Q: Which surface of the target does this nanobody cover?

A: The target is a transcriptional repressor from a Clostridiales bacterium. The nanobody covers two strands and the loop joining them, and reaches a neighbouring helix. Every structure and outcome here is computed, and none is measured in a laboratory.

Q: The target sequence is: MAKKLNNTENRKIILEIFQNSNKPLIVEEIVKIMFEKTGKKMILSTIYRNLKNMEDVGILKKTFNEDGSYMYILKGENSCKAEIECEKCHKTVEIQEDTLKEAEKTLEKLGFSLSENIHLKGECKNCKES

The starting nanobody is: QVQLQESGGGLVQAGGSLRLSCAASERTLDDYIIGWFRQAPGREREFLAQIDFSDGLTYYAESVKDRTTISRDNAKNTVYLEMNNLNADDTGIYFCAARWPYSGSGVKGYEYWGQGTQVTVSS

This is the structural model for those sequences.
Amino acid sequence: MAKKLNNTENRKIILEIFQNSNKPLIVEEIVKIMFEKTGKKMILSTIYRNLKNMEDVGILKKTFNEDGSYMYILKGENSCKAEIECEKCHKTVEIQEDTLKEAEKTLEKLGFSLSENIHLKGECKNCKES
Amino acid sequence: QVQLQESGGGLVQAGGSLRLSCAASERTLDDYIIGWFRQAPGREREFLAQIDFSDGLTYYAESVKDRTTISRDNAKNTVYLEMNNLNADDTGIYFCAARWPYSGSGVKGYEYWGQGTQVTVSS
């Protein structure tokens, strides 16, 4: 007989499913994989609540499938990549991911989220002062 | 129970546009996906577009996506459908409907339906 899983165990297993998948998954696929792994048949609304919670906290993102059902995929670990290019000499420097964290917090208070790939332009010290 | 009311139908000339509204009463639409369908005489209901009322994520039928826009206004508890470049094949009764996000996306998955509003396209 399959045992009933608690919410923490359910979330860990769901996370593992997405970590082993390179493609978006629909809710029905997640239910099937859960059953194959645990023998537990889960109700769709229960799975959806877990997926919605994981999306709300930024672990997953969702989109619609070709038939209009939801699909989910892991949100990338590095959701924001940034670089700055000098407009005169075109030297490009990658901005460390943590450098923008405080700016992101401020922009969120203003109602904005930074794009996944950020390209800043400016003038480097050598070009500005020469 | 969600009660839905469509408005904005009527007679439109070919090449023109329509803007339909779907207002909800009794309950907010926050937890629902809202879809628009249409039904020409003697045909089955045809999916046009849907929107997740909570976050605005949209999905369109391929046949109409280039000329159709679905949108929502959370404050007014209302969903809108705009369709441009109308022709005679767009004539029919337009329905809005609501479903849970985990329900099926076809007609059978939509639990609550409006009464419909007639759109007639003349040449």

Numbering sequentially along each chain, without an antibody scheme, what touches what?

A: The nanobody's Ile33 in CDR1 and Gln50, Leu57 and Tyr59 in CDR2 surround target Phe64, while its Asp52 and Asp55 pair with target Lys62. CDR3 reaches the target's loop at Asp67 and Gly68, its strand at Tyr70 and its helix at Ser45 and Tyr48.

Q: Call the best design so far the reference. The first round changes nanobody Asp52 to Arg and Pro101 to Glu. Is that at least as good?

A: No, it is predicted to fall far short. Asp52 had a salt bridge to target Lys62, and Pro101 lay against target Tyr48 and Tyr70. The variant cannot be placed reliably. Arginine may repel the lysine, but neither substitution is tested alone.

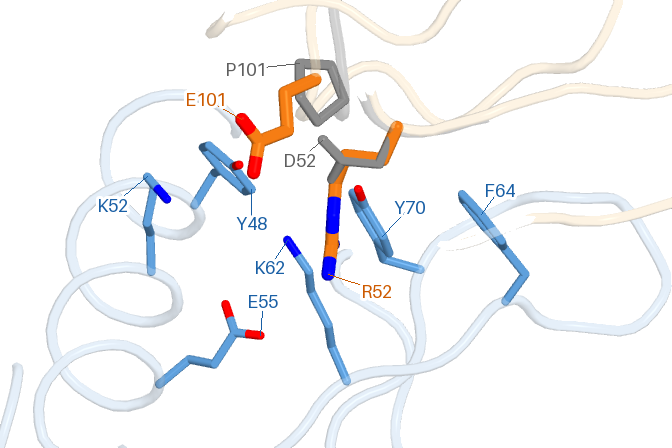
Asp52 to Arg and Pro101 to Glu are overlaid on the earlier pose near target Tyr48, Lys62 and Tyr70, with old side chains gray, new ones orange and target residues blue. In every panel, a dashed line is a polar contact in that particular model; the text goes by what most predictions agree on, which may be fewer bonds.

Q: Suppose the reference takes Asp52 to Glu. Which way does binding move?

A: Probably nowhere, as the prediction stays flat. Glutamate keeps the salt bridge to target Lys62 and the hydrogen bond to target Tyr70, though it loses the packing against that ring. Either acid seems to serve, and Asp52 stays.

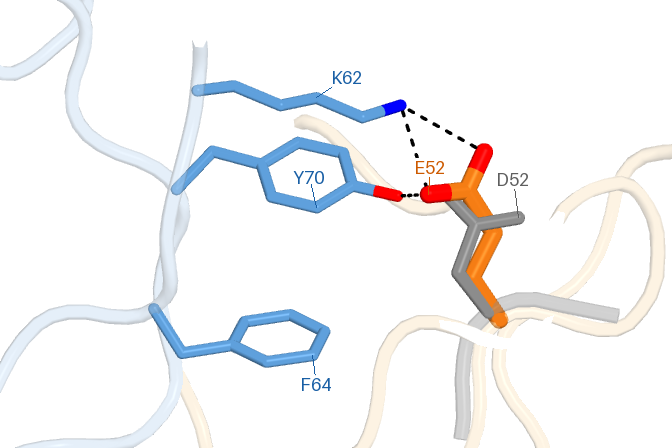
Asp52 to Glu is shown with target Lys62, Phe64 and Tyr70.

Q: Does Tyr102 to Arg, in CDR3, retain, exceed or fall short of the reference's binding?

A: It is predicted to retain it. Tyrosine rested on target Ser45 and Tyr48, whereas arginine only grazes Tyr48. The nanobody shifts, and its hydrogen bond to the backbone of target Asp67 passes from Ser105 to Val107, perhaps offsetting the lost packing. The reference is unchanged.

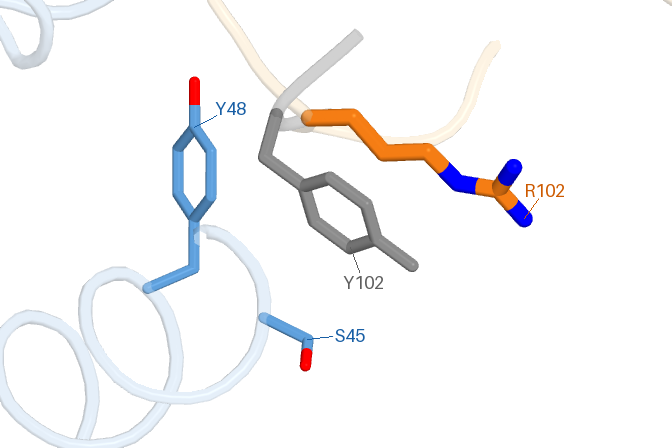
Tyr102 to Arg is shown with target Ser45 and Tyr48.

Q: Is Ser105 to Asp, also in CDR3, predicted to be an improvement?

A: Yes, and it becomes the reference. Serine bonded to the backbone of target Asp67 and touched Gly68 beside it, while aspartate hardly meets Asp67. In the shifted pose, nanobody Val107 makes a backbone hydrogen bond with Asp67, and nanobody Tyr102 trades target Ser45 for Tyr70. That bond also appeared in the two neutral rounds, so the contacts don't fully explain the gain.

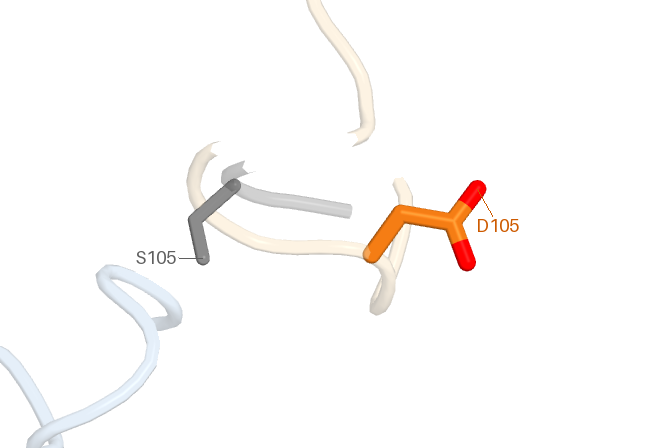
Ser105 to Asp is shown with the old binder overlaid on the new pose.

Q: I need something that at least matches this new reference. Does Val107 to Pro clear the bar?

A: No, its predicted binding falls short. Proline sits against target Asp67 and Gly68 but loses valine's backbone hydrogen bond to Asp67. Proline has no amide hydrogen to donate, which is the likely reason.

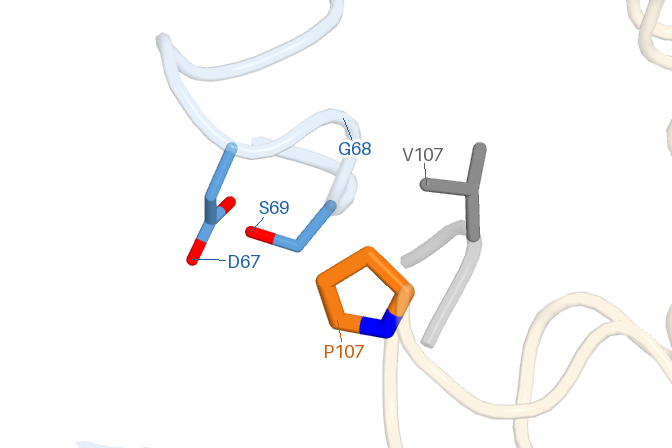
Val107 to Pro is shown with target Asp67, Gly68 and Ser69.

Q: If the reference acquires Tyr59 to Gln, where does binding go?

A: Upward, by the prediction, and the substitution is kept. Tyrosine spread across target Phe64, Glu66 and Gly68, bonding to the Glu66 backbone. Glutamine still touches Phe64 but bonds to the backbone of target Asn65. A slimmer, flexible polar side chain may suit the end of this strand better.

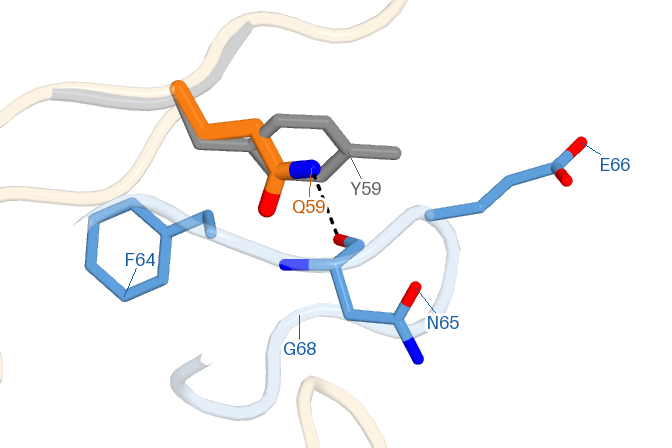
Tyr59 to Gln is shown with target Phe64, Asn65 and Glu66, the old binder overlaid on the new pose.

Q: Does Val107 to Leu leave binding above, below or level with the reference?

A: Level, as modelled, so valine stays. Leucine preserves the backbone bond to target Asp67 and adds packing against target Asp67 and Gly68. Together with the proline result, this suggests that the backbone matters more here than extra side-chain contact.

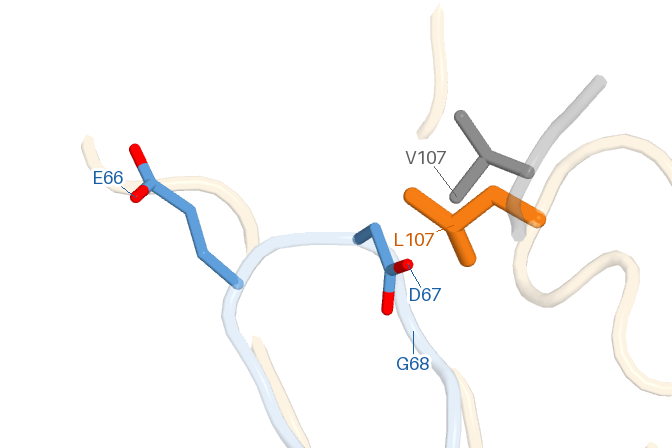
Val107 to Leu is shown with target Glu66, Asp67 and Gly68.

Q: Would Ile33 to Pro be expected to improve on the reference?

A: No, it is a step backward. Isoleucine spans target Phe64 and Tyr70, but proline reaches only Tyr70. That ring also gains contact with nanobody Asp52 and loses it with nanobody Tyr102. The cost plausibly comes from leaving Phe64 less covered.

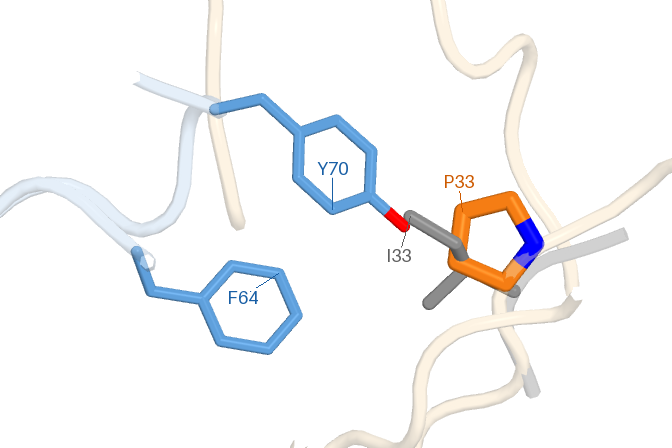
Ile33 to Pro is shown with target Phe64 and Tyr70.

Q: This round pairs Pro101 to Val with Tyr102 to Glu. Does it meet the standard of the reference?

A: Yes, it is predicted to surpass it, and both substitutions carry forward. Valine lies against target Tyr70 as proline did. Tyrosine touched target Tyr48 and Tyr70, with a backbone hydrogen bond to Tyr48, whereas glutamate rests on target Ser45 and Tyr48. CDR3 may settle better against the helix, but neither change can be credited alone.

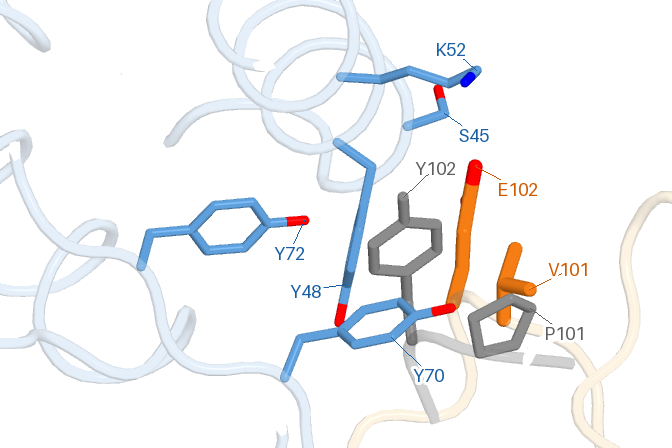
Pro101 to Val and Tyr102 to Glu are shown with target Ser45, Tyr48, Lys52 and Tyr70.

Q: Imagine adding Thr58 to Pro in CDR2 and Arg99 to Phe in CDR3. How would binding move?

A: Sharply downward, the prediction says. Thr58 only brushed target Phe64, while Arg99 hydrogen-bonded to the backbone of target Gly68. No trustworthy pose emerges for the variant. Phenylalanine's side chain cannot make that bond, and proline might distort CDR2, so either could be responsible.

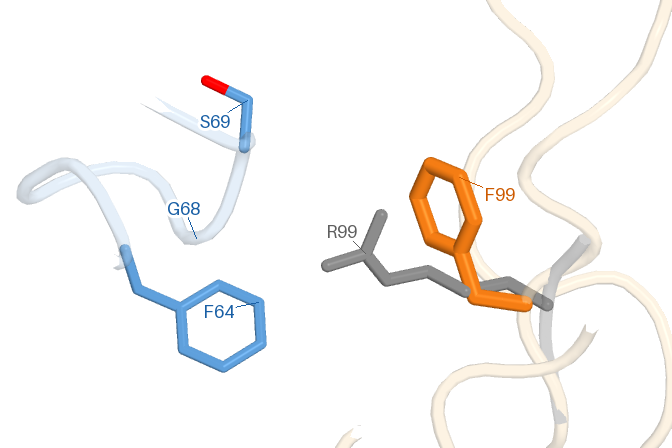
Arg99 to Phe is overlaid on the earlier pose beside target Phe64, Gly68 and Ser69.

Q: Does Gly106 to Leu match, beat or trail the reference?

A: It trails far behind in predicted binding. This CDR3 glycine skims target Asp67, Gly68 and Ser69. Leucine grazes only Asp67, and the neighbouring nanobody Val107 loses its backbone bond. Glycine's small size or flexibility probably lets the two loops approach each other.

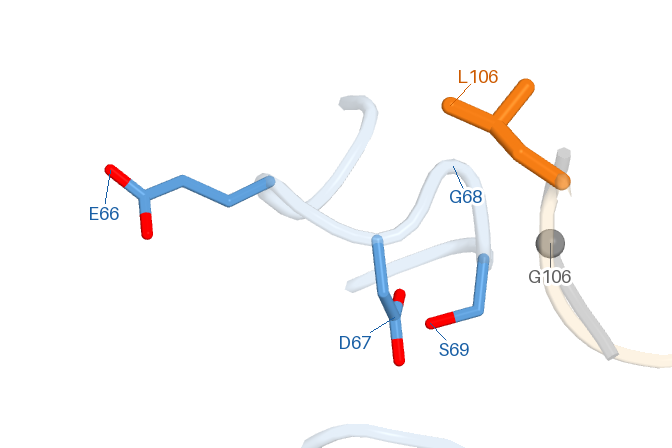
Gly106 to Leu is shown with target Glu66, Asp67, Gly68 and Ser69.

Q: Is Ser54 to Asp, in CDR2, a predicted improvement?

A: No, it is roughly equal and is not kept. Serine has no lasting contact, while aspartate gains a salt bridge to target Lys52. The attraction may only repay the cost of drawing both charges out of water.

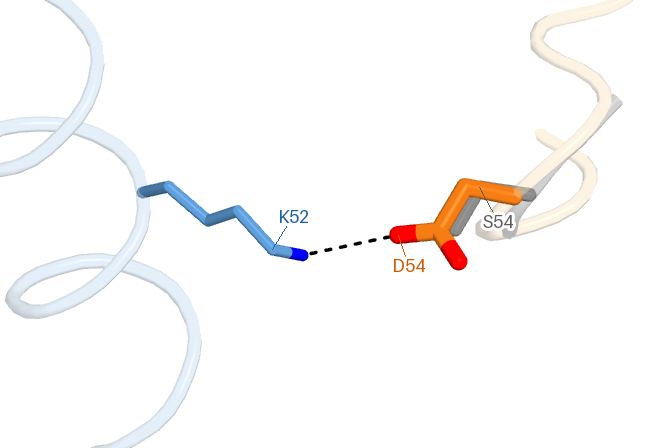
Ser54 to Asp is shown with target Lys52.

Q: Does Ser54 to Asp together with Lys108 to Arg reach the bar set by the reference?

A: Yes, it matches the predicted binding, though it does not replace the reference. Asp54 again pairs with target Lys52, to no evident benefit. At CDR3 position 108, neither lysine nor arginine engages the target consistently.

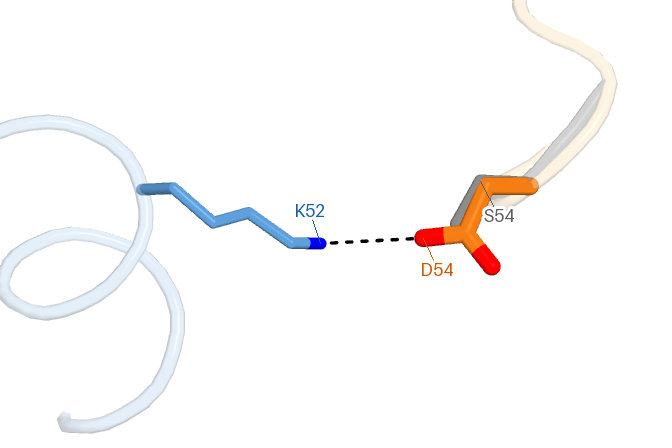
Ser54 to Asp is shown with target Lys52, the old binder overlaid on the new pose.

Q: Which direction would binding take with Leu57 to Glu and Val107 to Tyr?

A: Steeply downward, as computed. Leu57 lay along target Lys62, Thr63 and Phe64, and Val107 bonded to the backbone of target Asp67. The variant's placement is too uncertain to read contacts from. A charge against Phe64 or a bulky ring beside the loop could each be costly.

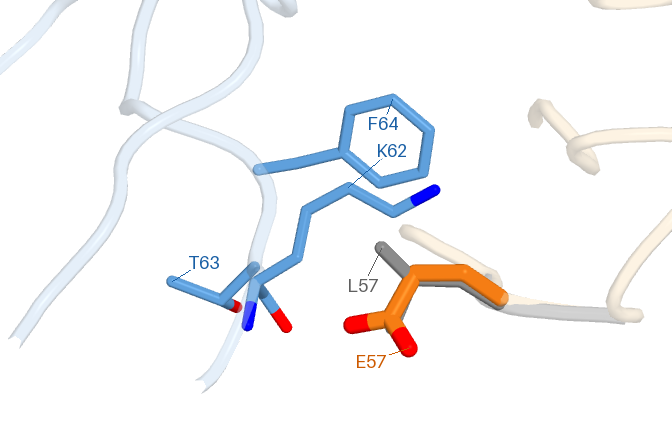
Leu57 to Glu is overlaid on the earlier pose beside target Lys62, Thr63 and Phe64.

Q: Does Lys108 to Arg alone retain, raise or lower binding?

A: It is expected to retain it, and lysine stays. Both side chains are positive and neither holds a contact with the target, so the exchange apparently changes little.

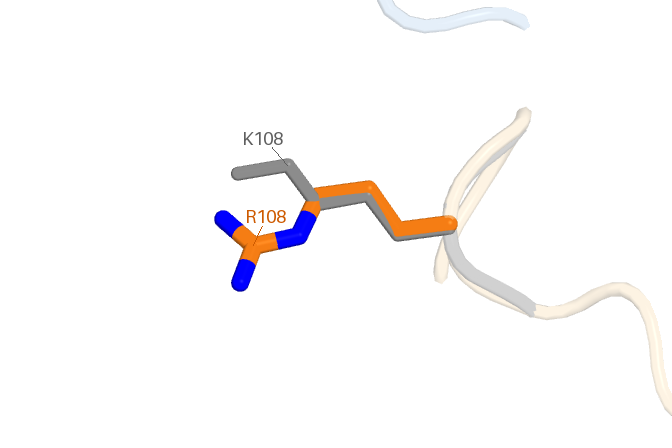
Lys108 to Arg is shown with the old binder overlaid on the new pose.

Q: Does the prediction make Leu57 to Ala an improvement?

A: No, it is a large step backward. Alanine gives up leucine's packing along target Lys62, Thr63 and Phe64, and only brushes Phe64 and Tyr70. Target Tyr70 also loses nanobody Val101 while gaining packing from nanobody Asp52. With no charge introduced, this points to a need for leucine's nonpolar bulk.

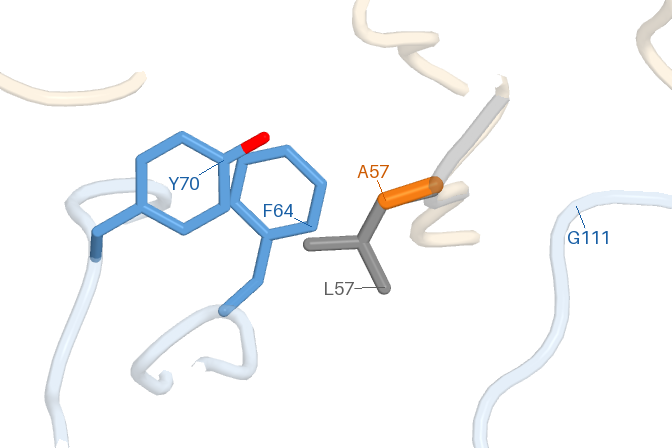
Leu57 to Ala is shown with target Phe64 and Tyr70, the old binder overlaid on the new pose.

Q: Is a variant with Val101 to Ile and Glu102 to Pro at least the equal of the reference?

A: No, it is modelled as weaker. Isoleucine adds target Tyr48 to valine's contact with target Tyr70, while proline keeps Tyr48 but loses target Ser45. Nanobody Asp52 and Leu57 also close on Tyr70, so added packing is no guarantee of a gain. Losing the acid or stiffening the loop may hurt, but the two substitutions cannot be separated.

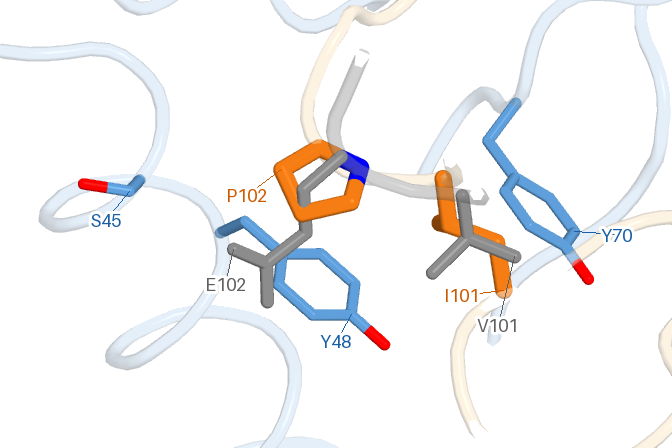
Val101 to Ile and Glu102 to Pro are shown with target Ser45, Tyr48 and Tyr70.

Q: Were the reference to take Asp105 to Glu, which way would binding go?

A: Most likely nowhere, with the prediction flat and aspartate kept. Both acids make only glancing contact with target Asp67, so the extra length seems immaterial.

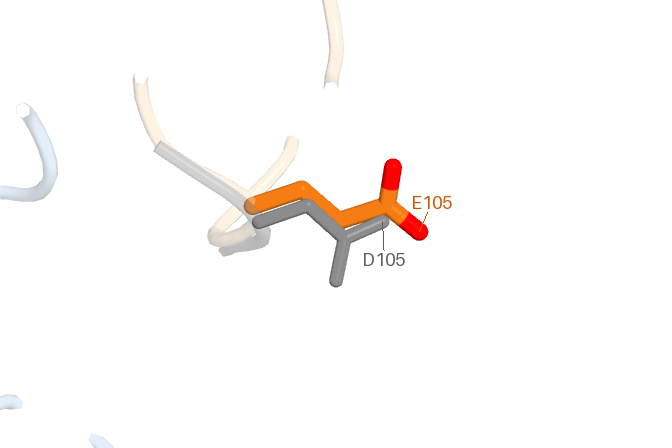
Asp105 to Glu is shown in close-up.

Q: Which design is best overall?

A: The one carrying Tyr59 to Gln, Pro101 to Val, Tyr102 to Glu and Ser105 to Asp. It is predicted to bind far better than the start, with moderate confidence in the modelled interface.

Its sequence is: QVQLQESGGGLVQAGGSLRLSCAASERTLDDYIIGWFRQAPGREREFLAQIDFSDGLTQYAESVKDRTTISRDNAKNTVYLEMNNLNADDTGIYFCAARWVESGDGVKGYEYWGQGTQVTVSS

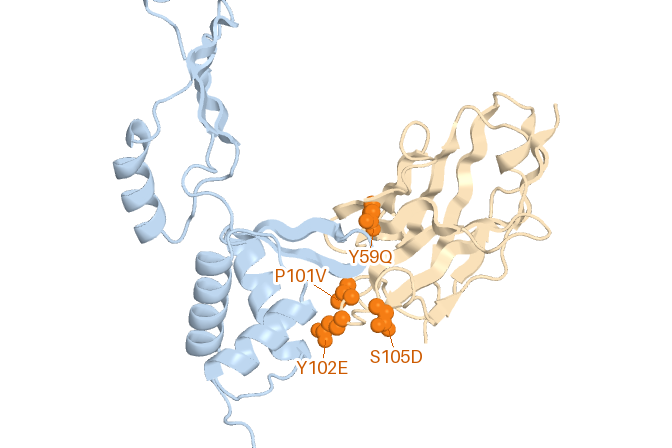
The whole final complex has the target in pale blue, the binder in pale orange and side chains that differ from the start as orange spheres.

Q: What does this target want from a binder?

A: The predictions favor nonpolar cover over target Phe64 and Tyr70, supplied by nanobody Ile33, Leu57 and Val101. Beside that patch, target Lys62 pairs with nanobody Asp55 and with either acid at nanobody position 52.

Along the target's strand end and loop, they favor hydrogen bonds to the backbone: nanobody Gln59 to target Asn65, nanobody Gln50 and Arg99 to target Gly68, and the main chain of nanobody Val107 to target Asp67. In CDR3, that goes with an acid at 105, glycine at 106 and valine or leucine at 107. Toward the helix, nanobody Val101 and Glu102 are favored as a pair.

In the nanobody, the predictions disfavor shrinking Leu57, enlarging Gly106 and placing proline at 33 or 107. Arginine at 52, glutamate at 57 and phenylalanine at 99 are suspect, though each appears only in a double substitution. An extra salt bridge from position 54 or arginine at 108 brings no predicted gain.